# Fitting a nanobody around a carrier domain's glutamine

A glutamine sits in the middle of a patch on a Streptomyces carrier domain-containing protein, between an arginine and a valine. That patch is the site for a 116-residue nanobody, which we follow here mutant by mutant. The structures are all models, so read every effect on binding as a prediction too, with nothing measured.

The target sequence, which may be one domain of the protein: MDHRWIRSLLDGLVEDQTIQTLCDRYDEYKDVPLRQVGLESVQVMGLVLRMESEFGKEIDYETFDLADVSTLTRAARYLGVD

The starting nanobody: EVQLVESGGGLVQAGGSLGLSCSASGLTVGSDVMGWYRQAPGKQREFVARIYVLGGTKYADTVKGRFTISRDNAKNTVYLQMNSLKPEDTAVYYCSSTDGNDNTYWGQGTLVTVSS

Predicted complex (target, then binder):
């Protein structure tokens, strides 16, 4: 599995080498909080917009739970790509 | 008990260089977000540099190109190499650690004085 969805989700929000490592070592890092690898609170709106534009998710910004995308495992489940 | 102990502070002339170290115990440096902050007299503590779990880094604009954060996971130590120092860099420098549960730990600080 090449995990291309990770780059689609995170490109421009964290460093490129971080994205590559997450793709290459997915099983090792899939449950690490994304904030620990560089996704800070200021990038979260970019993440939500990316989920809408790249994955077609309809997100209610008033009720959306950020914990649902706090790790790659949770984000994959939320997006239906696992 | 988590402890962070900074060292390497001192007096240095403007244009000079200085390396700071932060030795950690009670935590694993490679598993936390490690950072450096600084506080000048009468000012709020400000962000200087951060290194994330996978090695990505972030710097305050005022130090970009002059300061480098790094770590040695085997020694459980984080470093801040400071080059081209300016009097405005004079501050107490603090090491920080943030774990995956958003607990943040601080060291006691090391004083850096840059004379003109």
């Amino acid at each position: 599995m090449d995990h291309r969805w990770i780059r689609s989700l995170l490109d421009g929000l964290v460093e490129d080498q971080t994205i590559q490592t997450l793709c290459d070592r997915y099983d090792e890092y899939k449950d690490v909080p994304l904030r620990q690898v560089g996704l800070e609170s200021v990038q979260v709106m970019g993440l939500v917009l990316r989920m809408e534009s790249e994955f077609g998710k309809e997100i209610d910004y008033e009720t959306f739970d950020l914990a649902d995308v706090s790790t790659l495992t949770r984000a994959a489940r939320y997006l239906g790509v696992d | 008990e988590v402890q962070l102990v900074e060292s390497g502070g001192g007096l240095v002339q403007a244009g000079g260089s200085l390396g700071l170290s932060c030795s950690a115990s009670g935590l694993t440096v490679g598993s936390d977000v490690m950072g450096w902050y600084r506080q000048a007299p009468g000012k709020q503590r400000e962000f200087v540099a951060r290194i994330y779990v996978l090695g990505g880094t972030k710097y305050a604009d005022t130090v970009k190109g002059r300061f480098t954060i790094s770590r040695d996971n085997a020694k459980n130590t984080v470093y801040l190499q400071m080059n081209s120092l300016k009097p405005e860099d004079t501050a107490v420098y603090y090491c920080s650690s943030t774990d995956g549960n958003d607990n943040t730990y601080w060291g006691q600080g090391t004083l850096v004085t840059v004379s003109s």

Numbering runs sequentially along each chain, without an antibody scheme. The central glutamine is the target's Gln36, and the nanobody meets it with Val33 from CDR1 and with Tyr52 and Val53 from CDR2. Nearby, the binder's Leu54 lies against a largely hydrophobic surface, its Arg50 forms a salt bridge with target Glu40, and its Asp102, in CDR3, forms another with target Arg35.

Every replacement is in the binder. Each mutant is built on the working design, the best so far, and compared with it.

## Around Gln36

Y52L is predicted to impair binding severely. The original tyrosine lies across the target's Gln36, Val37, Gly38 and Glu40, and hydrogen-bonds to Glu40. With leucine, the model finds no reliable placement for the nanobody. A flat ring may cover this stretch in a way that a shorter, branched side chain cannot.

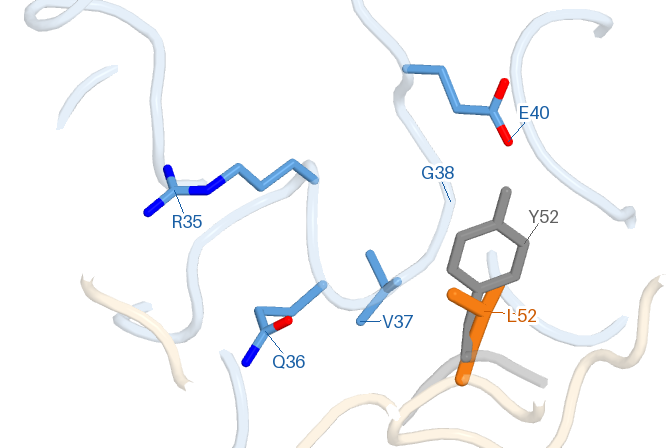
Y52L beside target residues Arg35 through Gly38 and Glu40, with the old side chain in gray, the new one in orange and the target's residues in blue. Here and below, any dashes link polar atoms that lie close in one sampled model; the description keeps to bonds found in a majority of the models.

Next door, V53D is predicted to be strongly deleterious. Valine rests against the target's Gln36 while their backbones share a hydrogen bond. The aspartate mutant has no dependable pose, plausibly because a carboxylate is costly to shield from water without a positive partner.

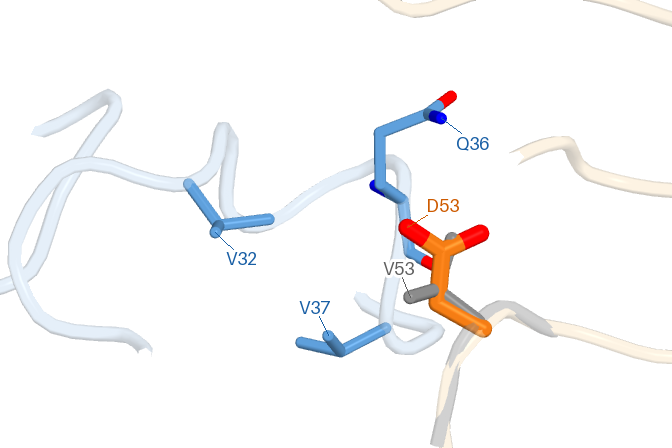
V53D with the target's Val32, Gln36 and Val37.

In CDR3, D99R is predicted to impair binding sharply. The aspartate only grazes the target's Gln36, yet arginine leaves the binding mode uncertain. So faint a contact explains little, though the replacement does reverse a charge near the target's Arg35.

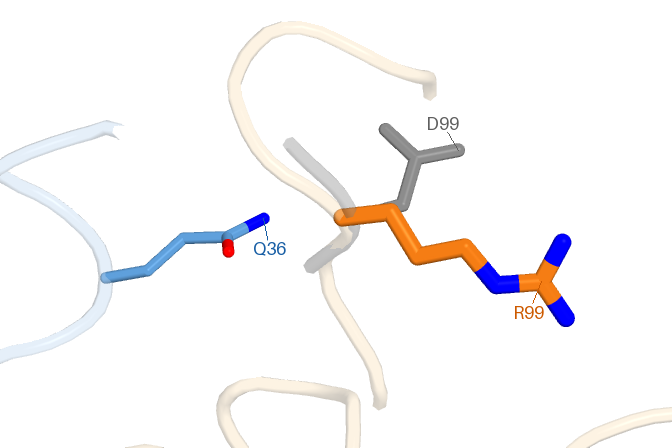
D99R next to the target's Gln36.

V53I + G100W is predicted to improve binding. Isoleucine keeps the backbone hydrogen bond to Gln36 and extends the packing to the target's Val32 and Val37. Tryptophan keeps the glycine's backbone bond to Arg35 and lays its ring against the target's Val32, Pro33 and Gln36. Both add nonpolar contact, so neither can take sole credit. The pair enters the working design.

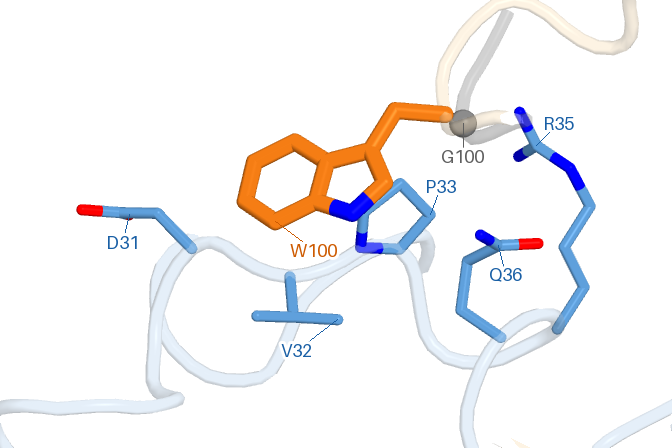
G100W with the target's Asp31, Val32, Pro33, Arg35 and Gln36.

## The rim of the site

For G56Y + D99V, the prediction is strongly deleterious. Both original residues are peripheral: Gly56 brushes the target's Glu15 and Thr18, and Asp99 brushes Arg35 and Gln36. The mutant cannot be placed with confidence, and either the added ring or the lost aspartate could be responsible.

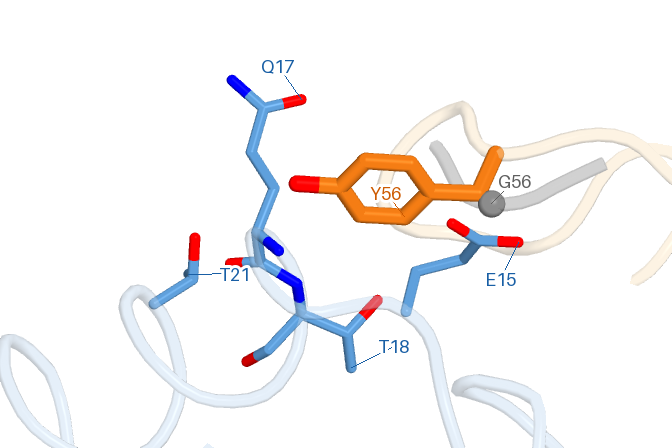
G56Y near the target's Glu15, Gln17, Thr18 and Thr21.

L54I is predicted to impair binding. Leucine and isoleucine both touch the target's Thr18, Thr21, Leu22, Tyr29 and Val37, so the contacts do not account for the difference. Perhaps branching closer to the backbone gives a poorer fit to this surface.

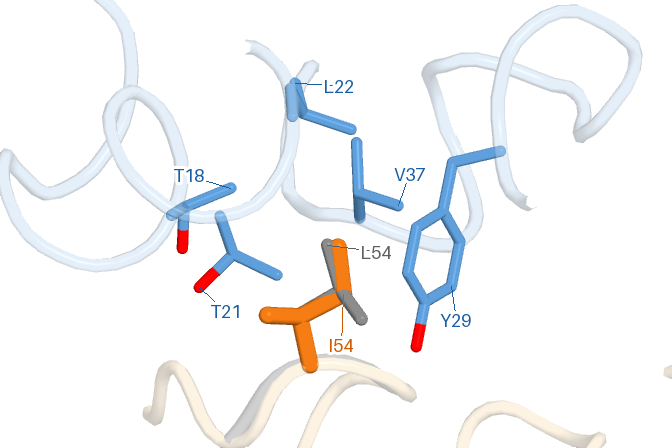
L54I among the target's Thr18, Thr21, Leu22, Tyr29 and Val37.

N101D is predicted to be neutral. Asparagine and aspartate alike only skim the target's Arg35, and the new negative charge makes no salt bridge. The working design keeps its asparagine.

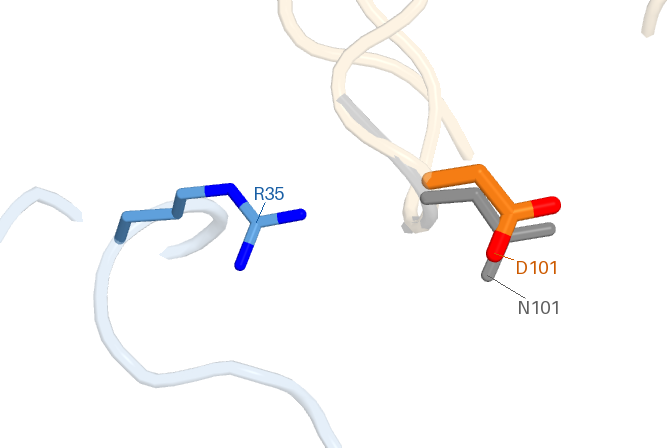
N101D beside the target's Arg35.

## Facing Arg35, Glu40 and Glu15

Y52R + D102N is predicted to impair binding heavily. It removes the ring that covers the target's Gln36 to Glu40 stretch, along with the charge that pairs with Arg35. Arginine could in principle pair with Glu40, but no convincing complex emerges, and the damage cannot be divided between the replacements.

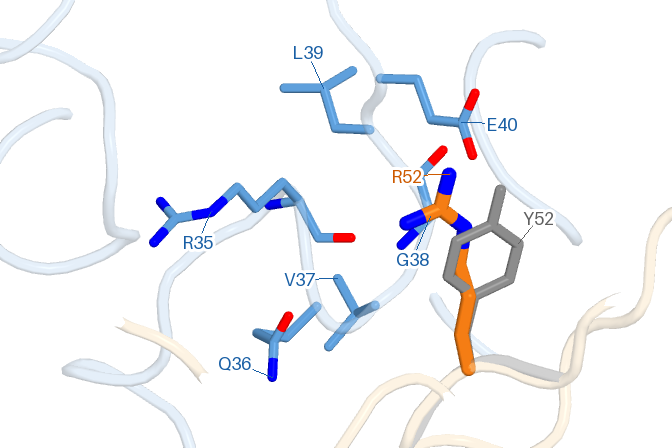
Y52R, overlaid on the earlier design's pose, with target residues Arg35 through Glu40.

Y52L, now in a design carrying Ile53 and Trp100, is again predicted to be strongly deleterious. The tyrosine's packing and its hydrogen bond to Glu40 give way to an unresolved pose. The extra nonpolar contact nearby apparently cannot compensate.

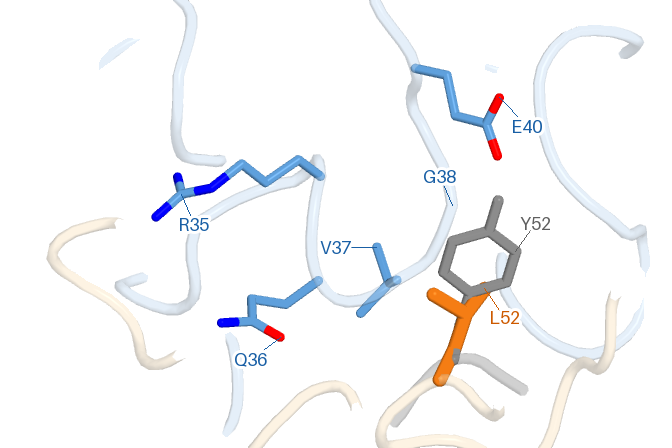
Y52L with the target's Arg35, Gln36, Val37, Gly38 and Glu40.

G56T is predicted to be beneficial. Where glycine hardly reached the target, threonine sits against Glu15 and hydrogen-bonds to both Glu15 and Thr18. The binder gives up Leu54's contact with Thr18 and Thr57's backbone bond to Glu15, but a small polar side chain seems to suit this polar edge well enough to cover the cost. Thr56 is carried forward.

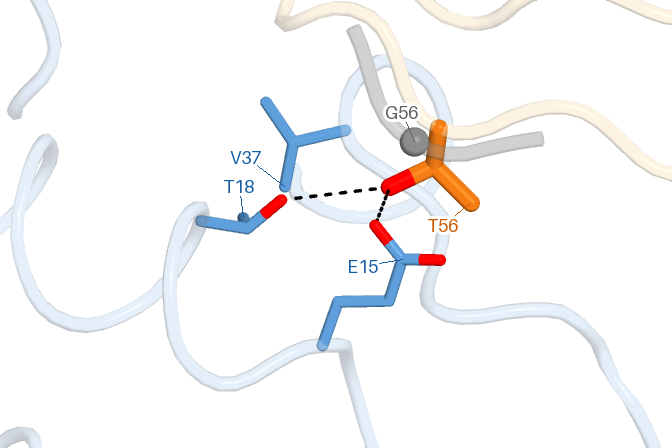
G56T with the target's Glu15, Thr18 and Val37.

## CDR2 and CDR3 along the central stretch

I53W + D102E is predicted to impair binding greatly. Isoleucine had been nestled against the target's Gln36 and Val37, and aspartate paired with Arg35. The mutant lacks a trustworthy pose. Glutamate preserves the charge, which makes tryptophan's bulk the likelier suspect, though the pair cannot prove it.

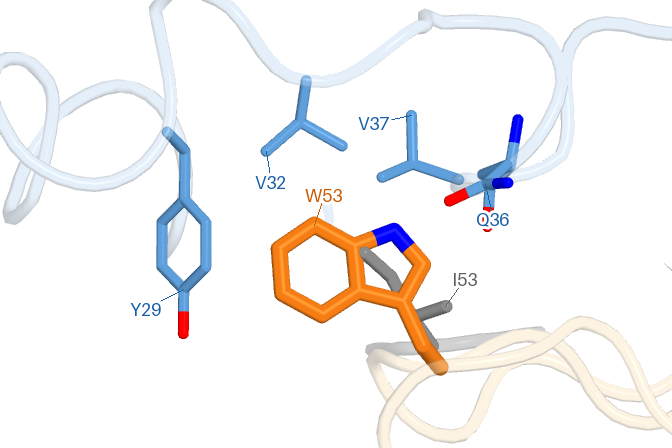
I53W with the target's Tyr29, Val32, Gln36 and Val37.

On its own, I53Y is predicted to be highly deleterious. Tyrosine keeps the backbone bond and the packing at Gln36 and Val37, and also reaches the target's Tyr29 and Val32. Elsewhere, however, the binder's Thr56 loses its hydrogen bond to Glu15, and Trp100 loses a contact with the target's Asp31. The ring may be nudging both loops out of position: touching more residues locally need not mean a better fit overall.

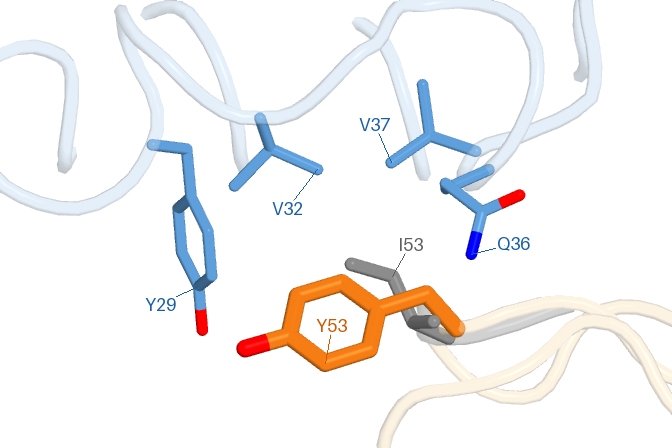
I53Y with the target's Tyr29, Val32, Gln36 and Val37.

D99M is predicted to impair binding. Aspartate lightly touches the target's Arg35 and Gln36, and methionine only Gln36. Meanwhile the binder's Ser31 loses a backbone hydrogen bond to Gln36, and Trp100 again parts from the target's Asp31. Every mutant lacking Asp99 has fared worse, suggesting that it helps arrange the neighboring loops.

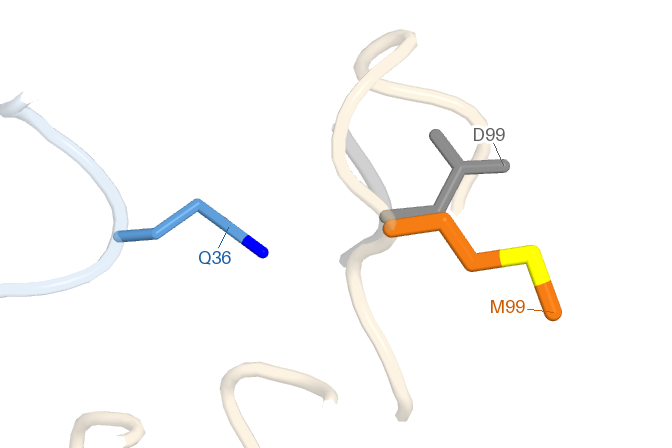
D99M beside the target's Gln36.

With Y52Q + I53L, the prediction is strongly deleterious. The original pair grips the target's Gln36 and Val37, with tyrosine extending to Gly38 and Glu40, whereas the mutant settles into no credible pose. Glutamine can hydrogen-bond but has no ring, and leucine branches differently from isoleucine. Either change might spoil the fit.

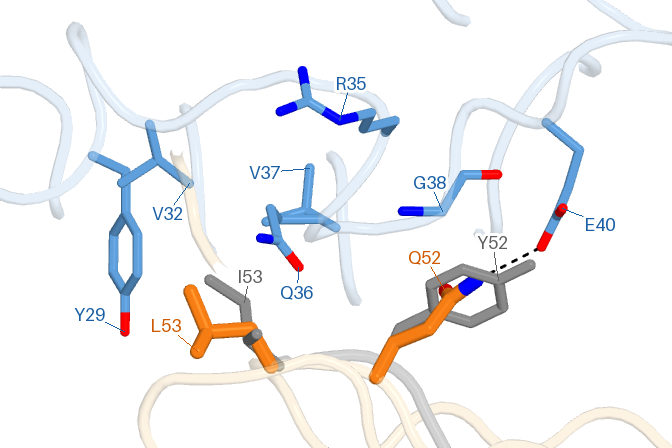
Y52Q + I53L with the target's Tyr29, Val32, Arg35 through Gly38, and Glu40.

N101Y + D102Q is predicted to be neutral. Position 101 goes from a glancing touch on the target's Arg35 to no persistent contact. Glutamine at 102 stays against Arg35 and exchanges the salt bridge for a hydrogen bond, so a neutral polar partner appears adequate here. The working design is unchanged.

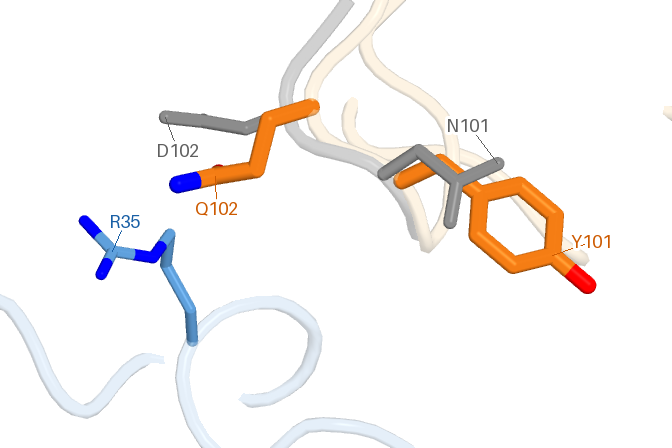
N101Y + D102Q near the target's Arg35.

## CDR1 and CDR2

S31W + L54Y is predicted to impair binding drastically. The binder's Ser31 had offered a backbone hydrogen bond to Gln36, while Leu54 fitted against the target's Thr21, Leu22, Tyr29 and Val37. With large rings at both positions, the pose becomes unreliable. Crowding at either is a reasonable guess.

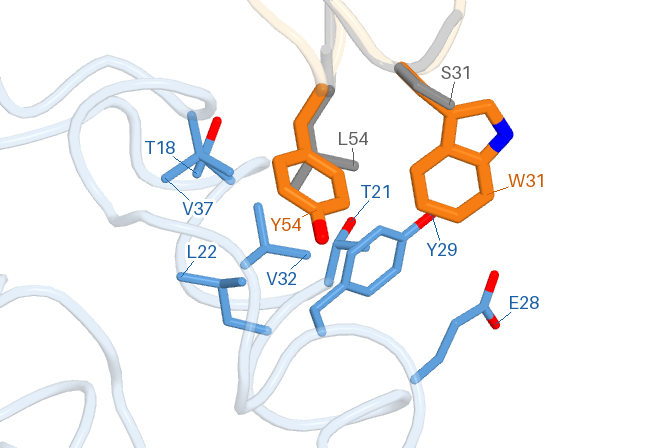
S31W + L54Y, overlaid on the earlier design's pose, with the target's Thr18, Thr21, Leu22, Glu28, Tyr29, Val32 and Val37.

D32N + Y52F is predicted to improve binding. Phenylalanine covers the same target residues as tyrosine without the hydrogen bond to Glu40, which suggests that the ring is what the earlier position 52 mutants were missing. Asparagine at binder position 32, like aspartate, just grazes Gln36.

Contacts also shift elsewhere. The binder's Val33 and Asp99 gain backbone hydrogen bonds to Gln36, while Ser31 loses its own and Trp100 leaves the target's Asp31. Either replacement could drive the gain, and both join the working design.

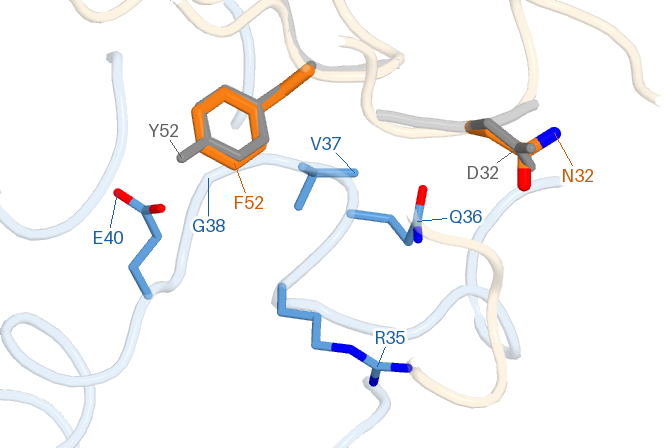
D32N + Y52F with the target's Arg35, Gln36, Val37, Gly38 and Glu40.

R50K + T56I is predicted to be deleterious. Lysine preserves arginine's salt bridge to the target's Glu40. Isoleucine still touches Glu15 but cannot make threonine's hydrogen bonds to Glu15 and Thr18, and the binder's Leu54 slips off the target's Leu22. A nonpolar group at this polar edge may be the problem, though lysine is not ruled out.

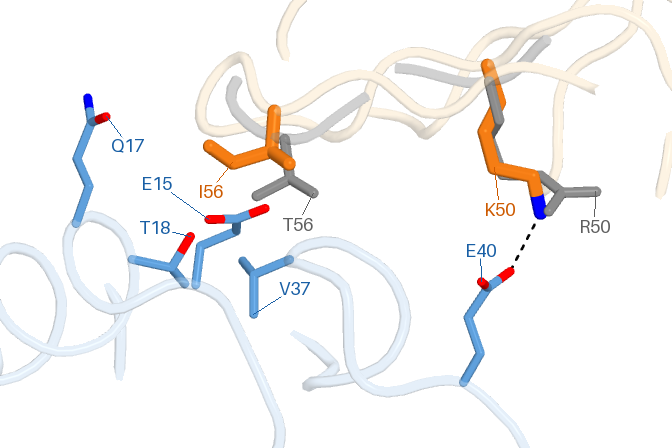
R50K + T56I with the target's Glu15, Gln17, Thr18, Val37 and Glu40.

T56S + N101D is predicted to be neutral. Serine stays against the target's Glu15 without threonine's hydrogen bonds, the binder's Arg50 gains packing against Glu40, and position 101 has no lasting contact before or after. Those hydrogen bonds therefore seem dispensable when the residue remains small and polar. Neither replacement is kept.

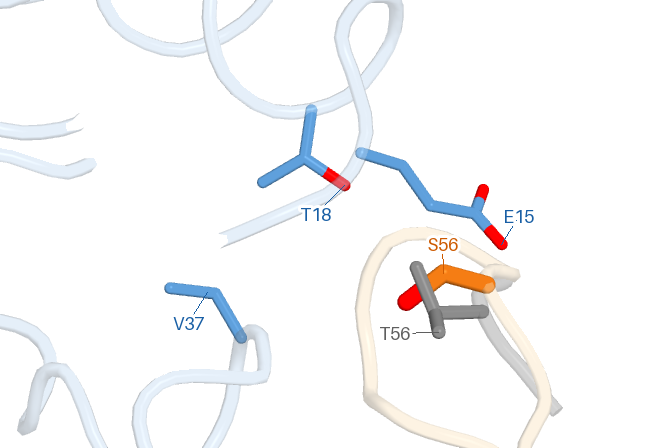
T56S with the target's Glu15, Thr18 and Val37.

## What this target wants

The best design carries D32N + Y52F + V53I + G56T + G100W. It is predicted to bind far better than the starting nanobody, although its modeled interface is only moderately confident.

Its sequence: EVQLVESGGGLVQAGGSLGLSCSASGLTVGSNVMGWYRQAPGKQREFVARIFILGTTKYADTVKGRFTISRDNAKNTVYLQMNSLKPEDTAVYYCSSTDWNDNTYWGQGTLVTVSS

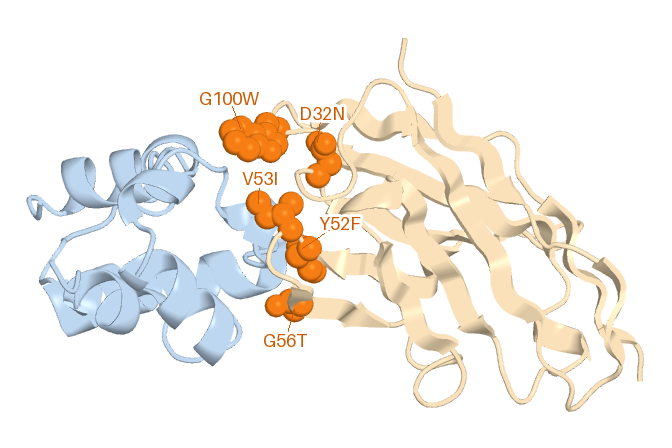
The whole final complex, with the target in pale blue, the binder in pale orange and the side chains that differ from the start as orange spheres.

The predictions favor a binder that surrounds the target's Gln36, here with backbone hydrogen bonds from Val33, Ile53, Thr98 and Asp99. Around that core they favor shaped nonpolar contact: an aromatic ring at 52 over Gln36 to Glu40, a modest branched side chain such as isoleucine at 53, and leucine at 54 against Thr21, Leu22, Tyr29 and Val37. Tryptophan at 100 covers the target's Val32 and Pro33, though it arrives with Ile53 and is never tested alone. The same caveat applies to the binder's Asn32 and Phe52.

At the edges, the models favor polar partners. Position 56 takes threonine or serine beside Glu15, the binder's Arg50 and Lys58 pair with Glu40, and aspartate or glutamine at 102 meets Arg35. Position 101 appears tolerant.

The predictions argue against losing the ring at 52, putting a negative charge or a bulky aromatic at 53, swapping Leu54 even for its isomer, and replacing Asp99, however slight its contacts look. Larger hydrophobic residues at 56 also look unfavorable, though that evidence comes only from paired replacements.